# Substitutions in a minibinder against ATP synthase subunit delta

The target was ATP synthase subunit delta from Eubacteriales, or possibly one domain of it: MAELTVGMTYGNALFQVASEVHKTEVILDEAIQLLELLKQEQDLSAFIDTPVISIADKKDVLKSILEGRISEELLNFLYVMIDKGRTKHFERAIKVYKELLDKEEGLAYGKIFSVKPLSADKLQKFEKETGKLLQEKVKLENEIDTNLIGGIKILIDGKVIDASLRKRLEDLSNTII

The starting design was a 63-residue minibinder: MSEKQRLGYLLIEARREKNTAYIRIIMRVIGQQFPEFSDYDTILDFLERVDPELYRELKEALQ

The predicted pose of the binder on its target:
Amino acid sequence: MAELTVGMTYGNALFQVASEVHKTEVILDEAIQLLELLKQEQDLSAFIDTPVISIADKKDVLKSILEGRISEELLNFLYVMIDKGRTKHFERAIKVYKELLDKEEGLAYGKIFSVKPLSADKLQKFEKETGKLLQEKVKLENEIDTNLIGGIKILIDGKVIDASLRKRLEDLSNTII
Amino acid sequence: MSEKQRLGYLLIEARREKNTAYIRIIMRVIGQQFPEFSDYDTILDFLERVDPELYRELKEALQ
């Protein structure tokens, strides 16, 4: 239980920072390569995890190996984990990070055409129902098409949502109201 | 010693490093553990009370 919480804490923290500096994909690639290095170099992995080696020595070794080769955000993430004695949780933290990035990148972008502007509440409901149908997270941009003869048209992943899917979306609209 | 005092000491040690990336990581770890510090401005308000010099340095570095 506590180990899952540590991985979530540190994985979320790294992801938030990586998002702030717009390096989420770069940092993931670097973290995966670092995990492979640690698996290949078990002496290095044991060195980082052992409590008998000073914090300063651990940081000096990681600096000499990694500075200039990985993002400063990831290097300093390692320094924080060393300072907190949490380095055994590094792999789990990166797994959490990857899950967060996969969730974000699973976002499908599409357009929803309507005769009149959709309220934000209706737009969110269409996004949710379209996401259920496609089993993806969906973001829809509302565009106005005055040539529509009533109703809604959704274009996502290069496809137009057909009449049977329209009926399910209409059922949602009727239920909500 | 309270957990808030321990957080203060961690941030003061981070000041010694003067490293924005390290400080950003620490602040987000703190925010995961203490919901009242999930907002960056709330952490800065805490620093303003306990280490005004670090507060000013961080405010400048993060502008």

The site lay on target helices, where the hydrophobic Y10, L14, V17, F77 and V80 were bordered by polar and charged residues, including N12, E20, N76, D83 and K84. The binder met this surface mainly through helix 2, with further contacts from helix 1 and the loop between them.

All structures and outcomes described here were computed, and none was measured experimentally. Each candidate was built on, and compared with, the best design up to that point, called the template.

## A21K+V29A

In our computational screen, A21K+V29A was predicted to weaken binding severely. Binder A21 had rested against target E72, E73 and N76, and binder V29 against target Y10, but the candidate could not be placed reliably. Lysine may have been hard to accommodate, or alanine too small to reach the tyrosine ring. Their effects could not be separated, and neither was kept.

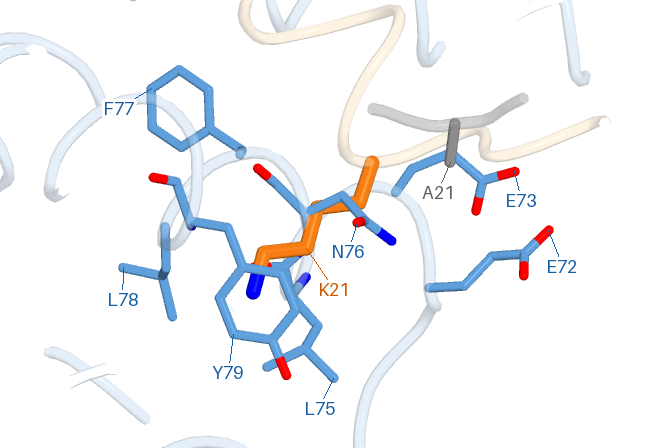
A21K overlaid on the template's pose near target E72, E73 and N76, with the old side chain gray, the new one orange and target residues blue. In every panel, a dashed line is a polar contact in that particular model; the text follows the consensus of the predictions, so the two can differ.

## R6E

Introduced into helix 1, R6E gave an improved predicted affinity. The arginine had made no consistent contact, whereas the glutamate lay against target K84 and formed a salt bridge with it. Binder E3 also paired with that lysine, binder L7 packed against it, and binder L10 reached target D83, although binder I25 lost touch with target L14. Reversing the charge beside a target lysine plausibly drew helix 1 closer. This candidate became the template.

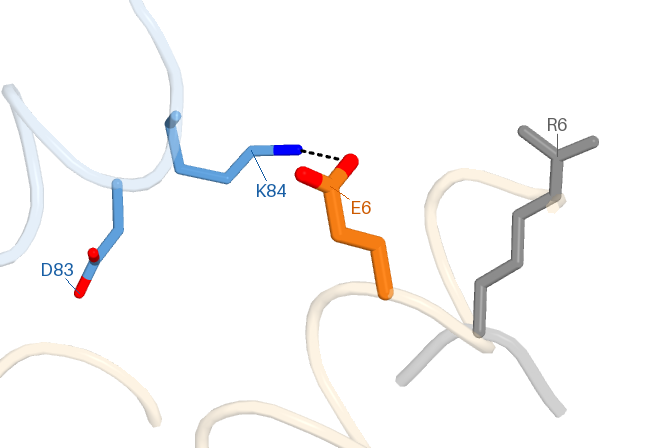
R6E beside target D83 and K84.

## G8A

Against the template, the G8A variant roughly tied on predicted affinity. Neither residue at this helix 1 position engaged the target, and binder E6 lost its packing against target K84. Alanine generally suits a helix better than glycine does, but no advantage emerged here, and the template was retained.

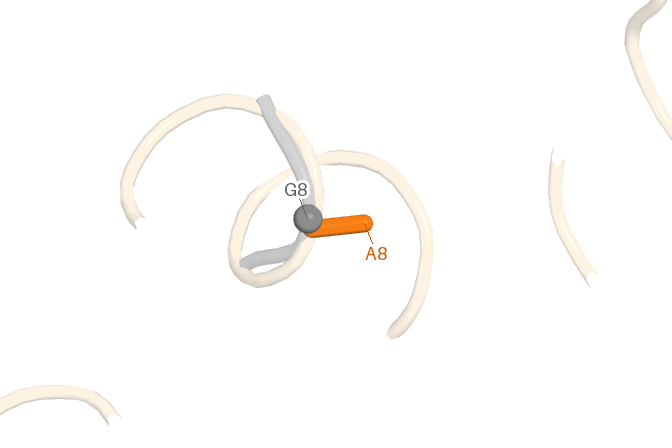
G8A, with no target residue close enough to be drawn.

## I25K

I25K likely lost to the template on binding, by a wide computed margin. Binder I25, in helix 2, had sat among target V17, F77 and V80, and the lysine variant had no dependable bound arrangement. Burying a charge among these nonpolar side chains would be costly, which may explain the loss. The substitution was discarded.

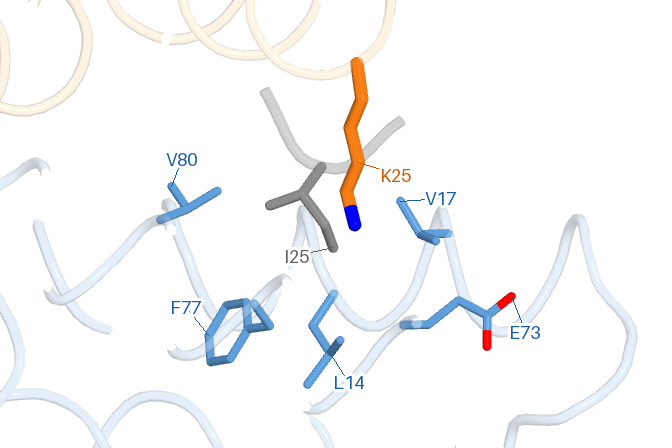
I25K overlaid on the template's pose among target L14, V17, F77 and V80.

## N19Y

The screen predicted that N19Y would weaken binding greatly. From the binder's loop, N19 had formed a hydrogen bond to target N76; with tyrosine, the binder's position became uncertain. The much larger ring probably could not reproduce the geometry of the short amide, or it may have disturbed the loop itself. Asparagine was retained.

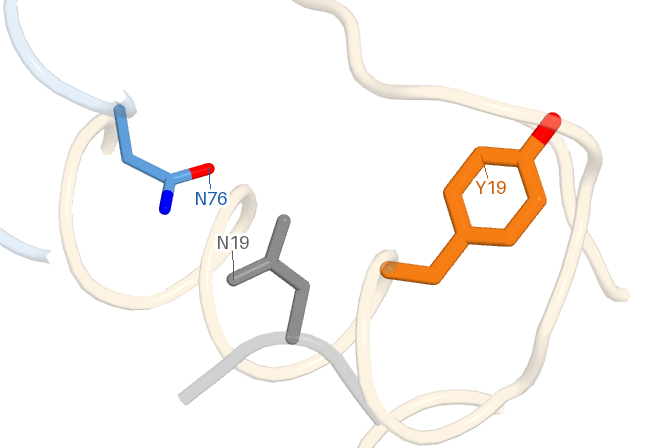
N19Y overlaid on the template's pose next to target N76.

## Q32R

Placed in helix 2, Q32R left the predicted affinity badly compromised. The glutamine had lain against target T9 and N12, and no trustworthy complex was obtained with arginine. A longer, charged side chain may fit poorly against this neutral, polar part of the site. The candidate was set aside.

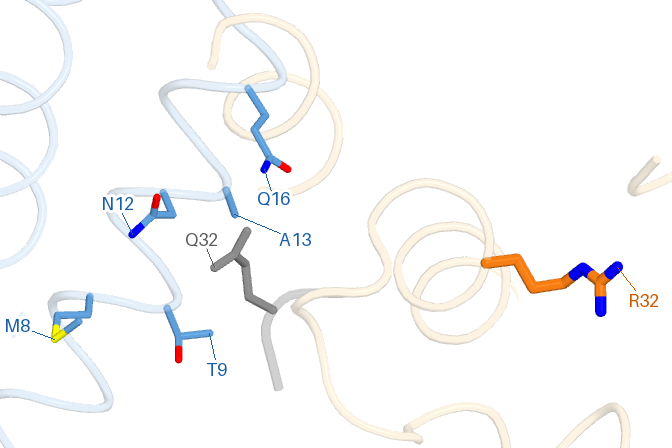
Q32R overlaid on the template's pose near target T9, N12 and A13.

## I25A

The I25A variant lost heavily to the template on predicted affinity and was dropped. Without the isoleucine against target V17, F77 and V80, the binder had no well-defined placement. Because alanine adds no charge, the result suggested that this patch needed hydrophobic bulk, and that merely being nonpolar was insufficient.

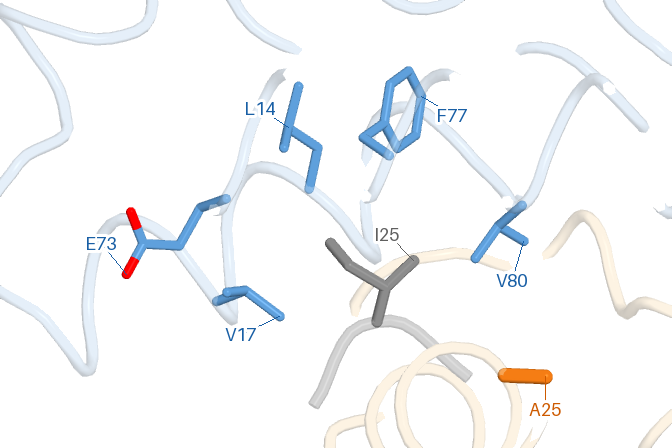
I25A overlaid on the template's pose facing target V17, F77 and V80.

## R15F

R15F likely won over the template on modelled binding. Neither arginine nor phenylalanine at this helix 1 position made a lasting contact with the target, so the contacts did not explain the gain. An effect on the binder's own packing was possible. R15F was carried forward alongside R6E.

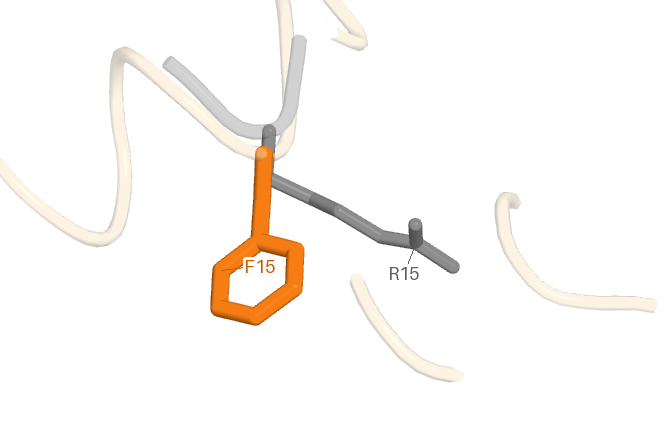
R15F, with no target residue near enough to appear.

## Y22F+I25H

In the screen, Y22F+I25H was predicted to weaken binding sharply. Binder Y22 had packed against target N76, Y79 and V80 and hydrogen-bonded to target D83, while binder I25 had covered the hydrophobic patch. The candidate yielded no reliable pose and was not kept. Phenylalanine lacks the hydroxyl for that bond, and histidine brings a polar ring to a nonpolar surface. Earlier losses at position 25 made histidine a suspect, but neither substitution was tested alone.

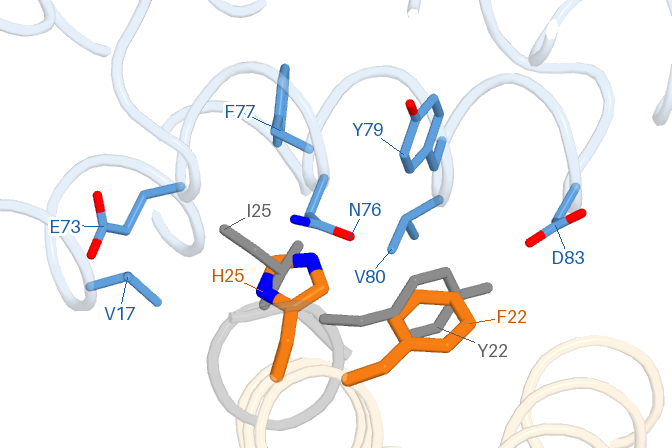
Y22F+I25H overlaid on the template's pose with target V17, N76, F77, Y79, V80 and D83.

## R24V+Q32W

Introduced together, R24V+Q32W gave a much poorer predicted affinity. Binder R24 had lain along target V17 and V21 and formed a salt bridge with target E20, and binder Q32 had met target T9 and N12. The new complex was too uncertain to interpret. Valine cannot form the salt bridge, and tryptophan may have crowded its neighbours; either or both could have been responsible. The template stood.

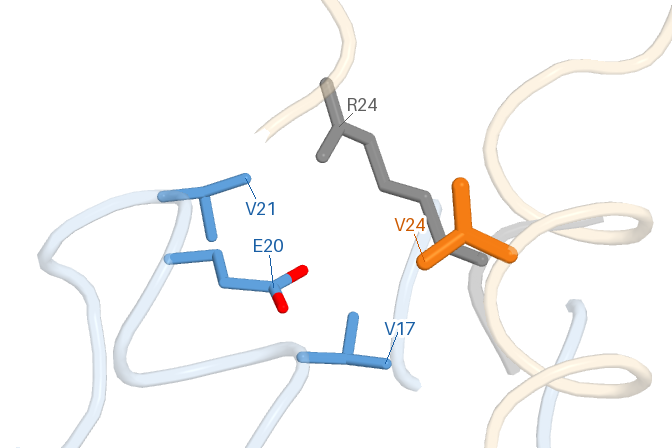
R24V, one substitution of the pair, beside target V17, E20 and V21.

## R28A

The R28A variant approximately tied with the template on predicted affinity. In helix 2, the arginine had touched target A13, Q16 and V17 and formed a salt bridge with target E20. Alanine kept only the contact with target A13, which binder Q32 now also reached. The bridge thus appeared dispensable, perhaps because binder R24 still paired with the same glutamate. The substitution was not adopted.

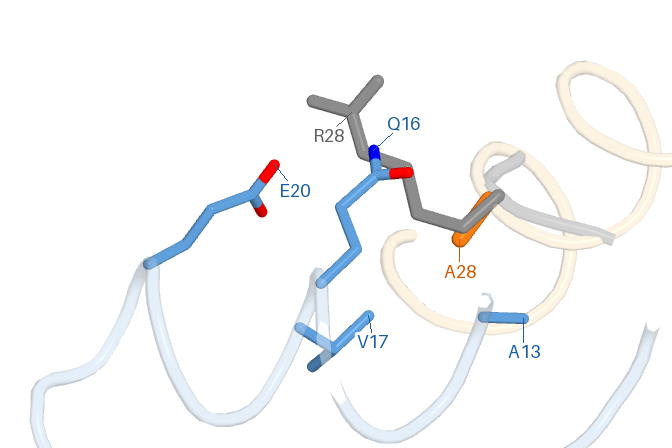
R28A facing target A13, Q16, V17 and E20.

## G8A+I12V

Against the template, G8A+I12V likely won on binding, and the predicted gain was large. Both positions lay in helix 1 and had no persistent target contact before or after, leaving the gain unexplained by the interface. Since G8A alone had been neutral on an earlier template, I12V or the combination may have improved packing within the binder. Both substitutions entered the template.

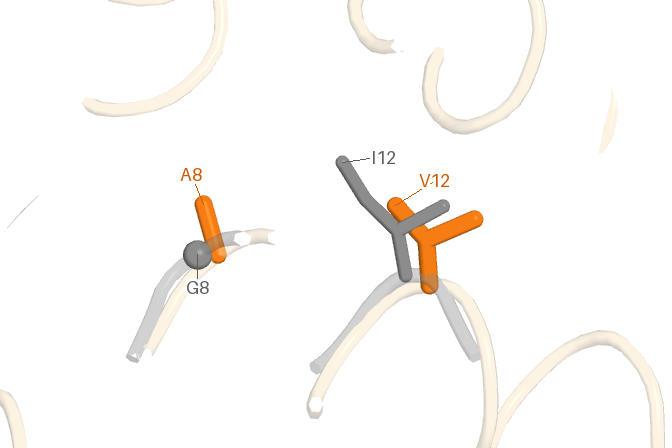
G8A+I12V, with no target residue within drawing distance.

## R28A after G8A+I12V

Screened on the updated template, R28A was predicted to leave binding essentially unchanged. Alanine again kept target A13 while giving up target Q16, V17 and E20. Elsewhere, binder A21 reached target E73, binder Q32 reached target A13, and binder Y22 gained a hydrogen bond to target K59 but left target Y79. Binder I26 also parted from target V80. These shifts may have offset one another, and arginine was retained.

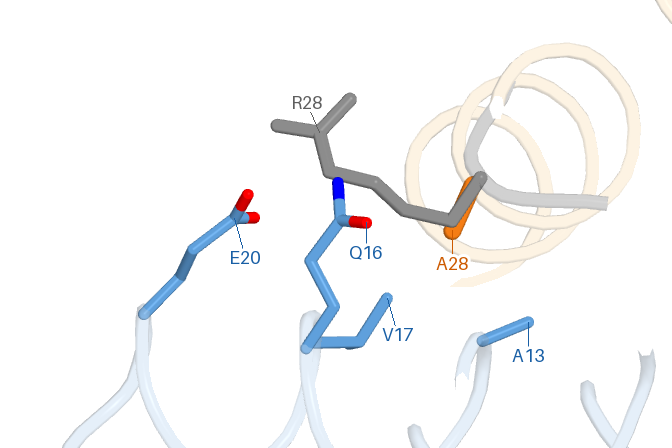
R28A in the updated template, with target A13, Q16, V17 and E20.

## F46Y

Introduced into helix 3, F46Y largely conserved the predicted affinity. Neither ring made a stable contact with the target, so the added hydroxyl had no evident partner across the interface. The template remained as it was.

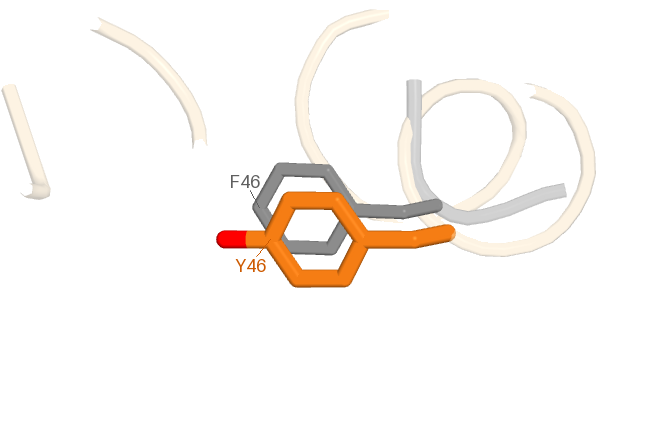
F46Y, with no target residue close enough to be shown.

## A21Y

The A21Y variant was about level with the template on predicted affinity. Tyrosine kept the alanine's contacts with target E72 and N76 and added target E73, while binder R24 lost contact with target V21. This end of helix 2 apparently had room for a large ring but gained little from it, and alanine stayed.

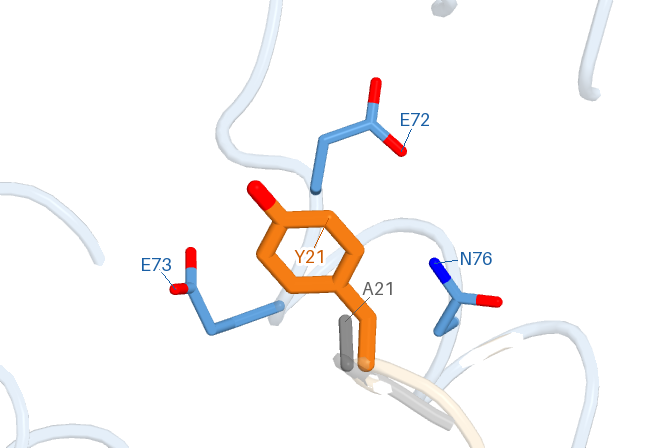
A21Y against target E72, E73 and N76.

## V29M

V29M likely lost to the template on computed binding. Methionine preserved the valine's contact with target Y10 and extended to target V80, and binder A21 gained target E73. However, binder I25 exchanged target V17 for target N76, and binder E3 lost a salt bridge that the template made with target R86. The longer side chain may have nudged helix 2 out of its preferred position. Valine was kept.

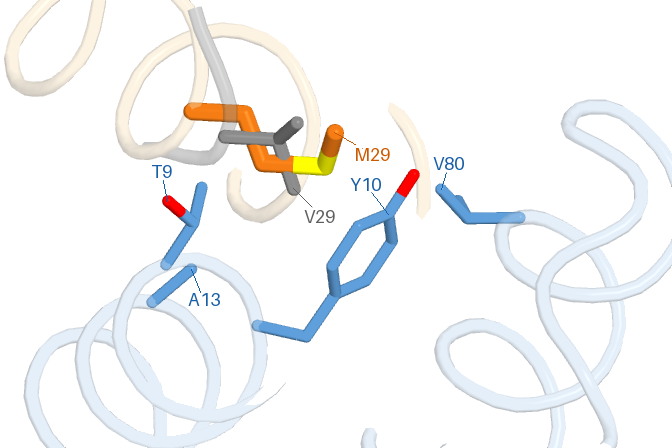
V29M among target T9, Y10, A13 and V80.

## L10F

In the screen, L10F was predicted to leave binding much as it was. Like leucine, phenylalanine at this helix 1 position rested against target D83 and K84. Either nonpolar side chain seemed able to cover the carbon portions of these charged residues, and the substitution was not carried forward.

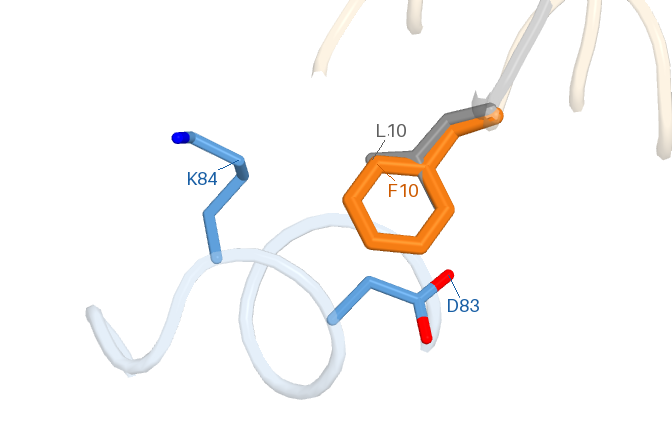
L10F alongside target D83 and K84.

## Y22K

Introduced into the binder, Y22K gave a predicted affinity close to the template's. Lysine still lay against target N76 and V80, lost target Y79, and replaced the hydrogen bond to target D83 with a salt bridge. It also approached the like charge of target K59. The new attraction may have been balanced by that repulsion and the loss of ring packing. Tyrosine was retained.

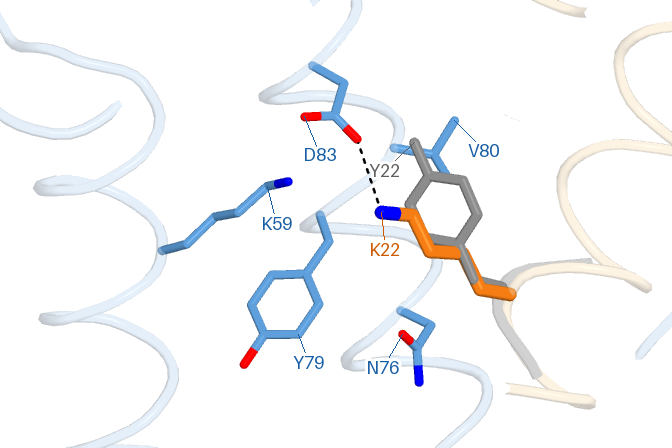
Y22K with target K59, N76, Y79, V80 and D83.

## I25E

Against the template, the I25E variant lost badly on predicted affinity and was rejected. Where isoleucine had fitted against target V17, F77 and V80, glutamate left the binder without a credible bound position. Together with the lysine and alanine results, this pointed to lost hydrophobic packing as the common cause, whatever the replacement's charge.

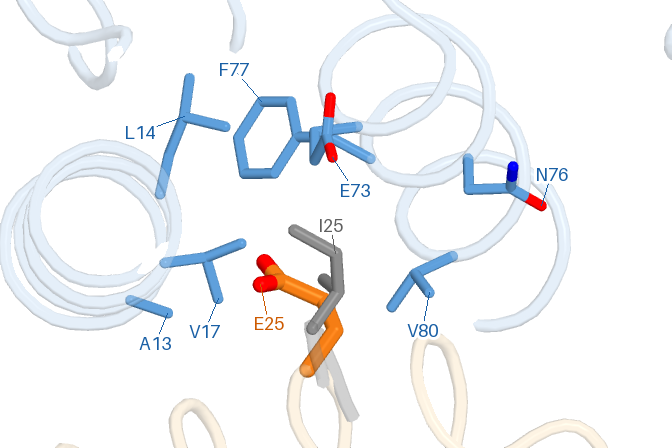
I25E overlaid on the template's pose among target L14, V17, F77 and V80.

## The resulting design and the target's preferences

The best design overall carried R6E+G8A+I12V+R15F: MSEKQELAYLLVEAFREKNTAYIRIIMRVIGQQFPEFSDYDTILDFLERVDPELYRELKEALQ

It was predicted to bind far better than the starting design, and its interface was modelled with confidence. Of its substitutions, only R6E made steady contact with the target.

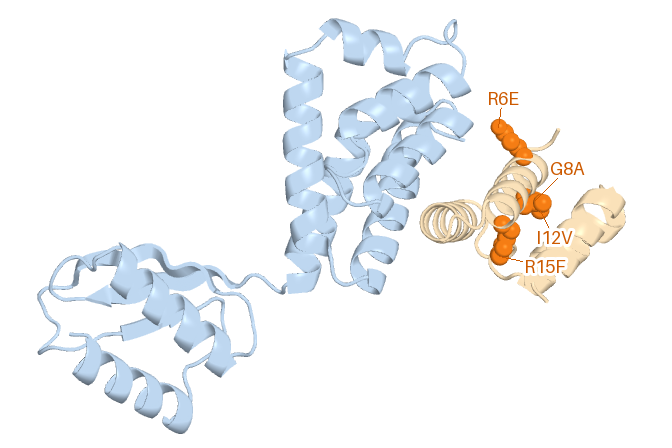
The whole final complex, with the target pale blue, the binder pale orange and side chains that differ from the start as orange spheres.

The predictions favored a binder whose helix 2 placed a substantial aliphatic side chain, I25, against target V17, F77 and V80, supported by binder I26 on target V80 and a compact V29 on target Y10. Around this centre they favored neutral amides, with binder N19 bonding to target N76 and binder Q32 meeting target T9 and N12. Binder position 22 accepted tyrosine or lysine, each able to pack against target V80 while offering a polar group to target D83. Binder R24 paired with target E20, although its contribution was never isolated; binder R28 was dispensable, and positions 10 and 21 tolerated aromatic rings without benefit.

In helix 1, the predictions favored glutamate at position 6, opposite target K84, as well as F15 and the A8 and V12 pair away from the interface. They argued against charge or a small side chain at binder position 25, tyrosine at 19, methionine at 29 and arginine at 32.